A tryptophan sits on one strand of our target, a YbjN domain-containing protein from Bacteroidales, and earlier in the chain runs a string of aspartates. Our binder is a nanobody. Every structure and binding effect I describe is computed rather than measured.

The target: MIFKGINQSTLRDLLDEAGIATKKDDDGDLMTVLSADDDFPYDMIAWFMVEDNWLTIITRSFDFKVKDPYTVANEYNRTHRAVSCIAEDDAVFFKLGFLLDEEVSTQYVIENCLRFGVGCSWHSFADIWKAQNS

The starting nanobody: QVQLVQSGGGLVQAGGSLRLSCAASVRLSRHTILGWYRQAPGKQRELVADITSTGSAYYADSGKGRFTISRDNAKNTVYLQMNRLKPEDTAVYYCHARRKFSTSPFAWGQGTQVTVSS

Predicted complex (target, then binder):
């Protein structure tokens, strides 16, 4: 299916179709939590935000402390195309942005924006954790 | 660059009230959380209260039930009403602004002294 432009209602429908269960936070933005497992022992929060046809995804793990986070973020950004790693104090978080102001397929957004954004962020946290604890 | 300009504060006897104000120089995004920290001499800066753009408020235990945070988005201003003040509330109070997905404020106010005499 092809659509043009993205808003909160469209985003919620796409997230539902992607199999990503969300709730609204206090600002009305859609969010989900991926629970800790054997690969990454901390929860990850993902926010999905739309403004001016921009889809922005922020992923953060508040309890995961990262050694030398500015070096980690810089090296990450040298080797990754779509996901930006941002260092802050003793942590990192990830950001993705997609301008969806023209005709796009729903399947492209579901797979390459929503599922990819969540999946890549999770694996990136897991990789950093494994490197730091190996 | 966002500037936060504080007003209010001063000397008050125990049991009294004060109202602190903090205004931003520019319109703030809906993802901005405004709040108040305080720092007593020799102590670490601690969160007092913060509030989202939709009015959801958090209060630290030290002021819960005595302090009320509120926000006027049209004026880009946050307020802290402090009632039943105690000598332990004596500190420099700082307003701050941060984004909801960040732990680091992007702006701080200049600070205002609150002194509660017994």

Numbering runs sequentially along each chain, with no antibody scheme. Each mutant is compared with the parent, the best design so far. Our first parent has no reliable pose on the target.

## Mutant 1

Following F to M at position 101, in the nanobody's CDR3, the target is predicted to be bound worse than by the parent. An aromatic ring becomes a flexible chain, but neither design docks convincingly, so contacts cannot tell us why.

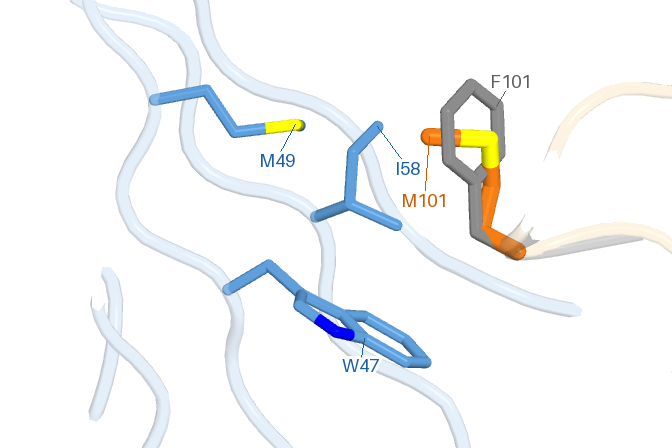
F to M at position 101 near target W47, M49 and I58, with the old side chain gray, the new one orange and target residues blue. Only one of the repeated predictions is pictured each time, with dashes for its possible hydrogen bonds; the text counts only contacts that most of the models share.

## Mutant 2

K to R at position 100, also in CDR3, gives a predicted loss of affinity. The positive charge survives in a broader group, and we have no dependable pose to explain the difference.

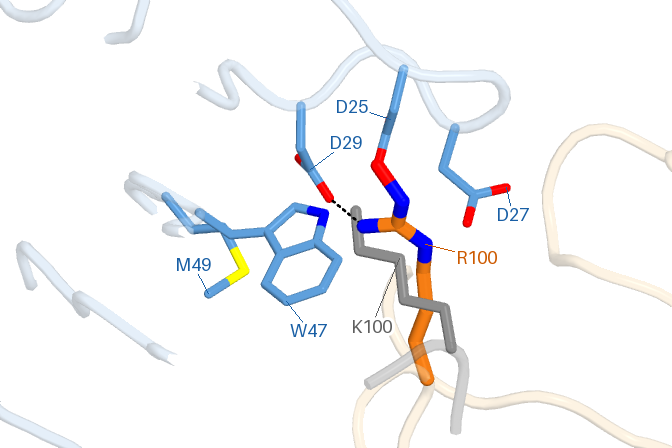
K to R at position 100, with target D25, D27, D29 and W47.

## Mutant 3

Together, S to G at position 53, in CDR2, and F to R at position 101 have a negative effect on predicted binding. One loosens the backbone, the other trades a ring for a charge. The pose remains uncertain, and we cannot apportion blame.

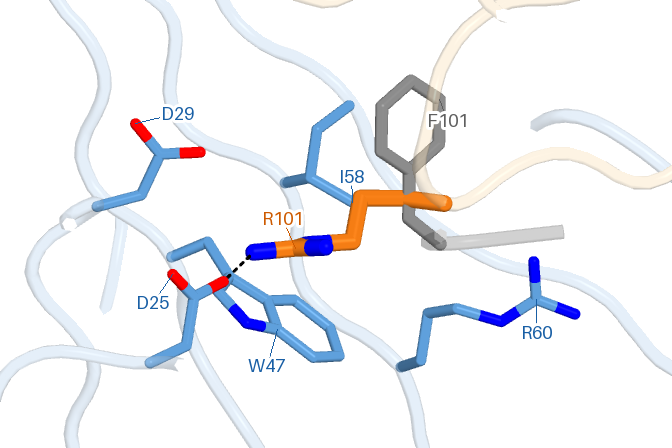
F to R at position 101, with target D25, D29, W47 and R60.

## Mutant 4

After S to V at position 53, the target should be bound about as well as by the parent, the prediction says. Exchanging a hydroxyl for a small hydrophobic branch settles no pose, and serine stays.

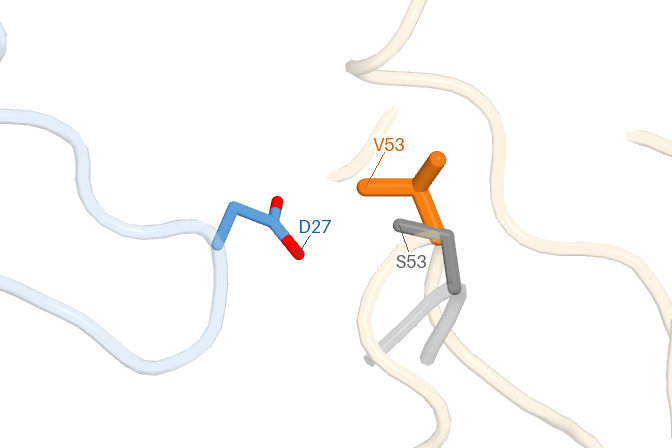
S to V at position 53, with target D27.

## Mutant 5

F to I at position 101 brings a predicted affinity loss. Again there is no trustworthy pose, but hydrophobic character alone seems a poor substitute for the ring.

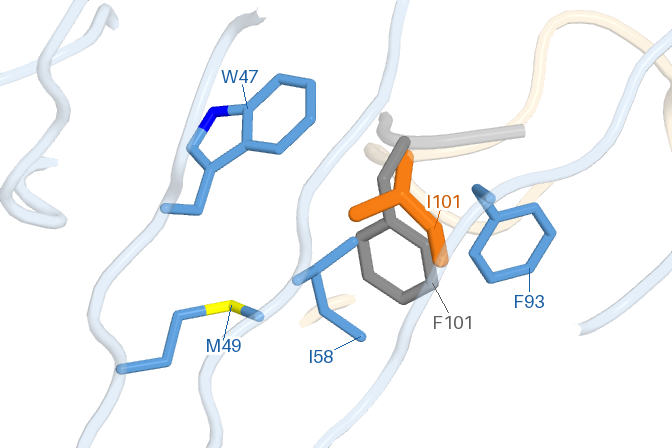
F to I at position 101, with target W47, M49, I58 and F93.

## Mutant 6

The computed effect of R to H at position 30, in CDR1, with K to R at position 100, is negative. Placement is still unresolved. The second replacement already loses on its own, so the histidine's share is unclear.

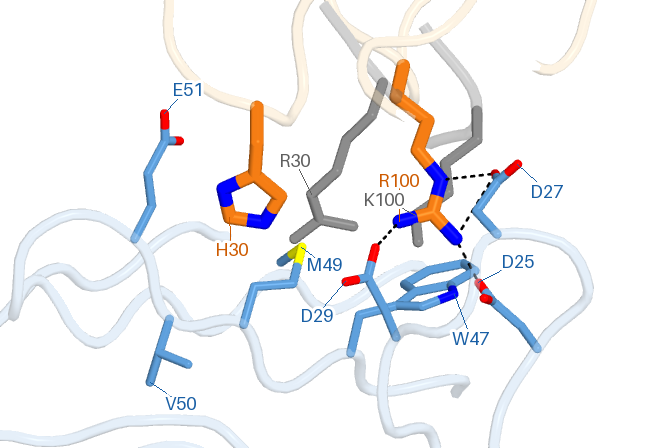
R to H at position 30 and K to R at position 100, with target D25, D27, D29 and E51.

## Mutant 7

Following S to D at position 53, we expect weaker binding than the parent's. An added negative charge might be repelled by the target's aspartates, though without a credible pose that is conjecture.

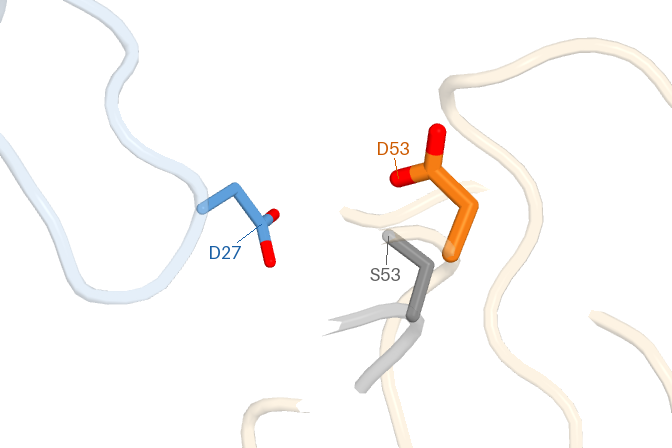
S to D at position 53, with target D27.

## Mutant 8

H to R at position 31, in CDR1, with Y to K at position 58, in CDR2, gives a predicted affinity gain. Now a pose emerges. The nanobody's R31 forms salt bridges with target D29 and E51 and rests against D29 and M49, while its K58 makes no lasting contact. Both add positive charge, which plausibly suits this acidic surface. The contacts point to the arginine, but the replacements arrive together, and both enter the new parent.

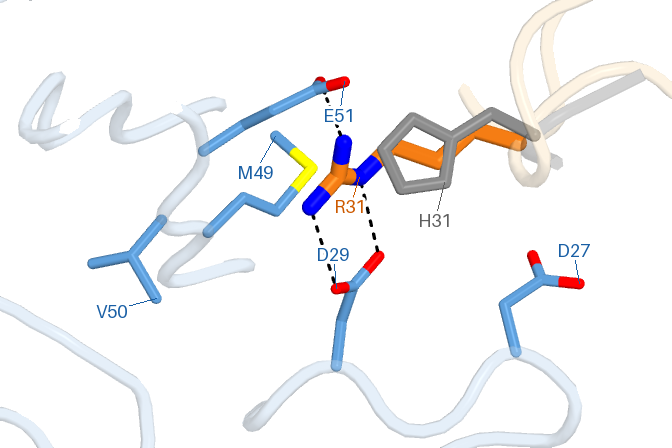
H to R at position 31, with target D29, M49 and E51.

## Mutant 9

The effect of S to T at position 56, in CDR2, on predicted binding is positive. Either side chain hydrogen-bonds to target D26, so look at the neighbours. The nanobody's T52 gains a hydrogen bond to D26, its T54 switches from that residue's backbone to its side chain, and its R30 gains a salt bridge with target D27. Perhaps threonine's extra methyl steadies the loop. We carry it forward.

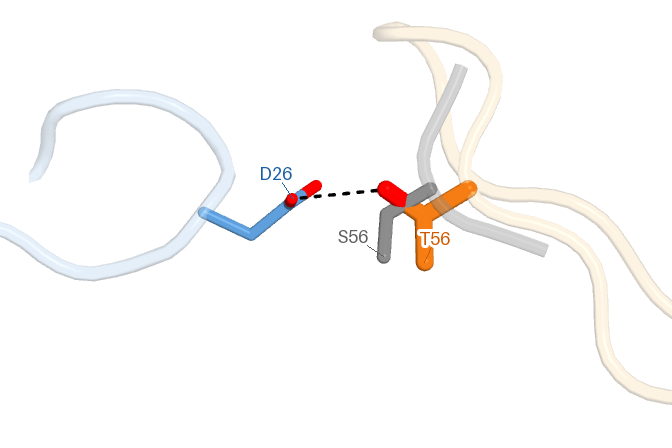
S to T at position 56, with target D26.

## Mutant 10

With R to E at position 30, the target is predicted to be bound far worse. The parent's arginine pairs with target D27 and D29 and hydrogen-bonds to the backbone of D27. Glutamate presumably turns attraction into repulsion, and the pose becomes unreliable.

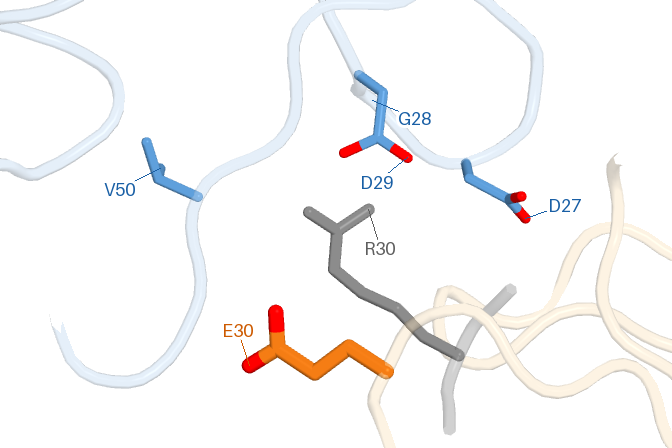
R to E at position 30, with target D27 and D29.

## Mutant 11

R to Y at position 31, with S to M at position 53, produces a large predicted loss. Tyrosine still lies against target M49, but gives up the salt bridges to D29 and E51 and a hydrogen bond to the backbone of V50. Methionine, like serine, only grazes target D27. Among other shifts, the nanobody's R30 loses its bonds to D27, and its T52 its hydrogen bond to D26. I suspect the missing charge, though neither replacement is isolated.

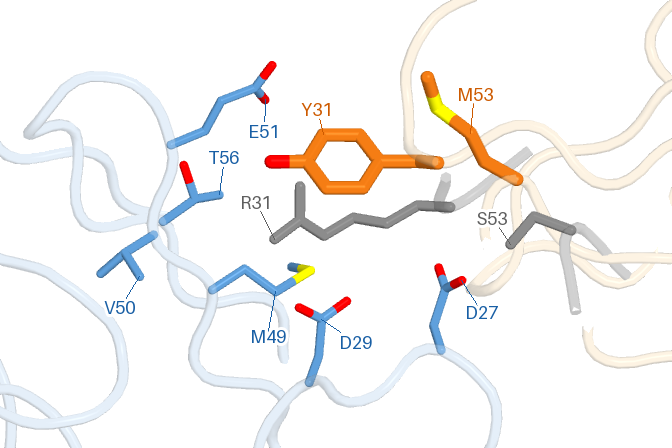
R to Y at position 31 and S to M at position 53, with target D27, D29, M49 and E51.

## Mutant 12

The modelled effect of R to F at position 31, with S to D at position 102, in CDR3, is strongly negative. No convincing pose survives. Phenylalanine cannot form the arginine's salt bridges, and aspartate puts an acid where serine hydrogen-bonds to target E88. Either could be responsible.

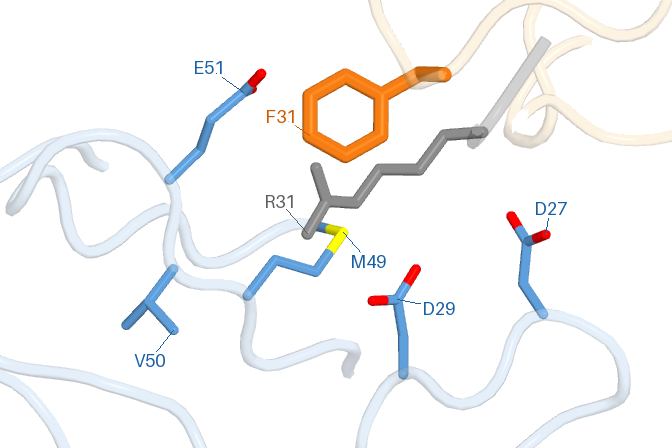
R to F at position 31, with target D29, M49 and E51.

## Mutant 13

Following R to I at position 31, predicted binding falls far below the parent's. Here the arginine is removed alone, and that is enough to unsettle the pose. Hydrophobic bulk apparently cannot stand in for a charge reaching target D29 and E51.

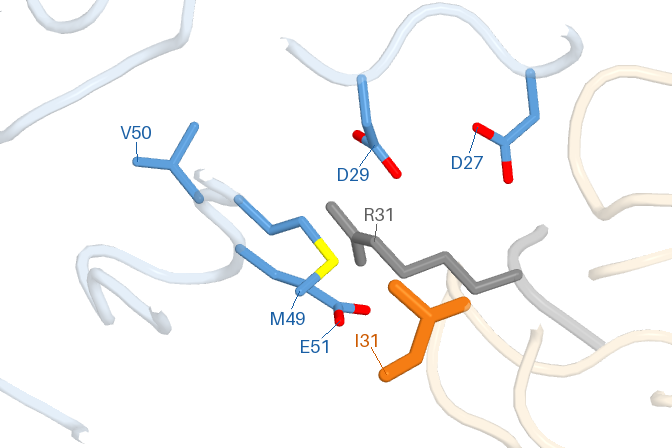
R to I at position 31, with target D29, M49 and E51.

## Mutant 14

R to Q at position 30 gives a large loss in predicted affinity, and no dependable pose. Glutamine can donate hydrogen bonds, but cannot form salt bridges with target D27 and D29. So avoiding repulsion seems insufficient: this position appears to need positive charge.

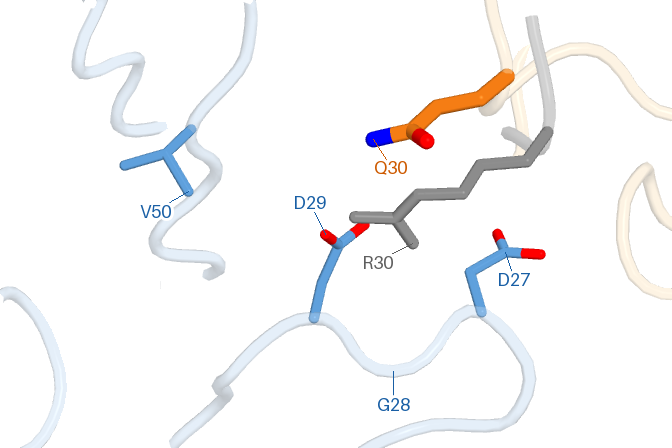
R to Q at position 30, with target D27 and D29.

## Mutant 15

The combined effect of T to I at position 52, in CDR2, and T to S at position 56 is negative for predicted binding. Both parental threonines hydrogen-bond to target D26. Isoleucine merely leans on D26 and D27, and serine holds no stable contact. The nanobody's T54 also loses its bond to D26, and its R30 the salt bridge to D27. These hydroxyls may work as a group, though we cannot separate the replacements' effects.

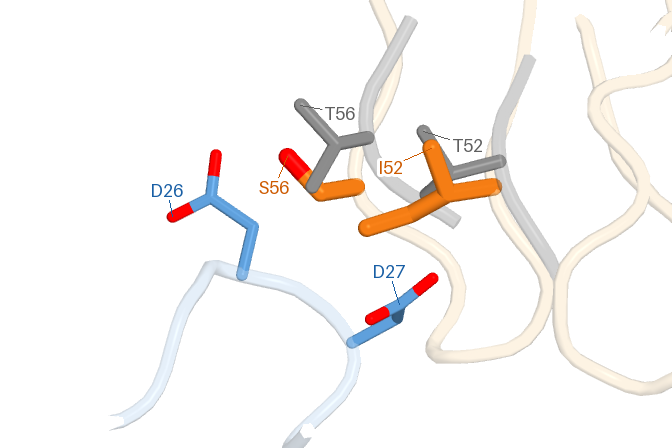
T to I at position 52 and T to S at position 56, with target D26 and D27.

## Mutant 16

After F to W at position 101, the target is predicted to be bound better than by the parent. Both rings nestle against target W47, M49, I58 and F93, with a backbone hydrogen bond to R60. Since the partners are unchanged, I infer that the larger ring fills this hydrophobic patch more fully, which fits the earlier losses with non-aromatic residues. Tryptophan joins the parent.

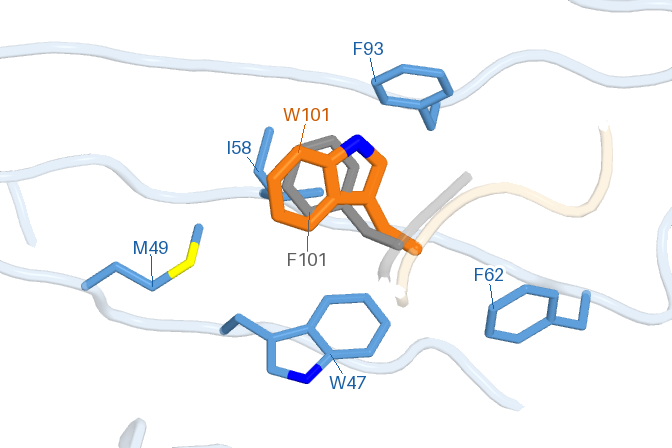
F to W at position 101, with target W47, M49, I58 and F93.

## Mutant 17

S to A at position 104, in CDR3, leaves predicted affinity about level. Both side chains sit against target E88, so the hydroxyl seems dispensable. The parent keeps its serine.

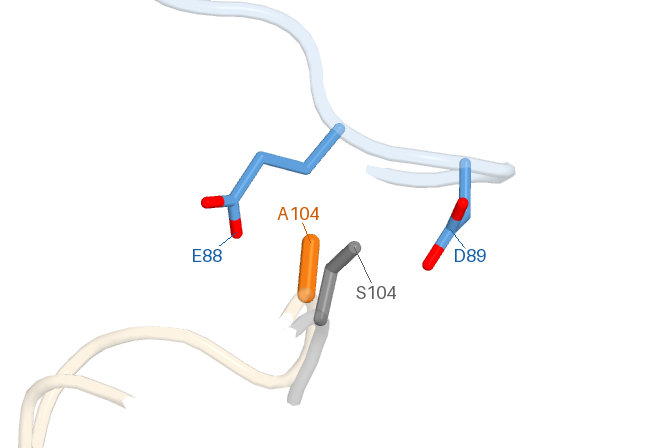
S to A at position 104, with target E88 and D89.

## What the predictions favor

Our best design is mutant 16, carrying H to R at position 31, S to T at position 56, Y to K at position 58 and F to W at position 101. It is predicted to bind far better than the start, with moderate confidence in its interface.

Its sequence: QVQLVQSGGGLVQAGGSLRLSCAASVRLSRRTILGWYRQAPGKQRELVADITSTGTAKYADSGKGRFTISRDNAKNTVYLQMNRLKPEDTAVYYCHARRKWSTSPFAWGQGTQVTVSS

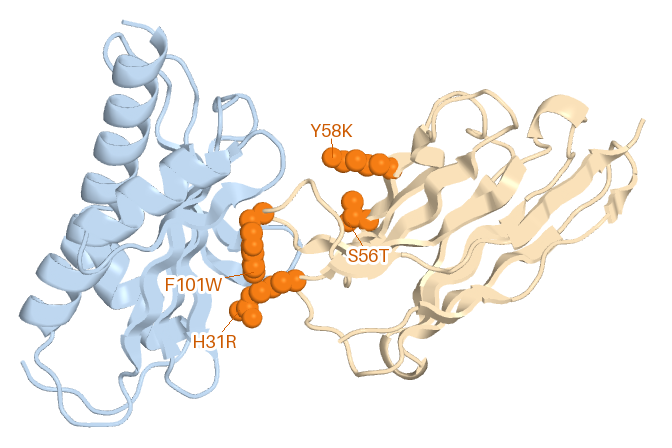
The final complex, with the target pale blue, the nanobody pale orange and side chains that differ from the start as orange spheres.

So what does this target want? The predictions favor positive charge facing its acids: arginine at nanobody positions 30 and 31, for target D27, D29 and E51, and lysine at 100, which pairs with D25, D27 and D29. They favor threonines at 52, 54 and 56, offering hydroxyls to target D26. And they favor a large aromatic at 101, with tryptophan the best tried, over target W47, M49, I58 and F93. Beside it, the nanobody's S102 and the backbone of its T103 hydrogen-bond to target E88.

Valine at nanobody position 53 and alanine at 104 look tolerable. What the predictions advise against is neutralizing 30 or 31, putting an acid at 30 or 53, disturbing the threonine cluster, or giving up the ring at 101. Even arginine for lysine at 100 fares worse in the starting design, so charge alone is probably not the whole requirement.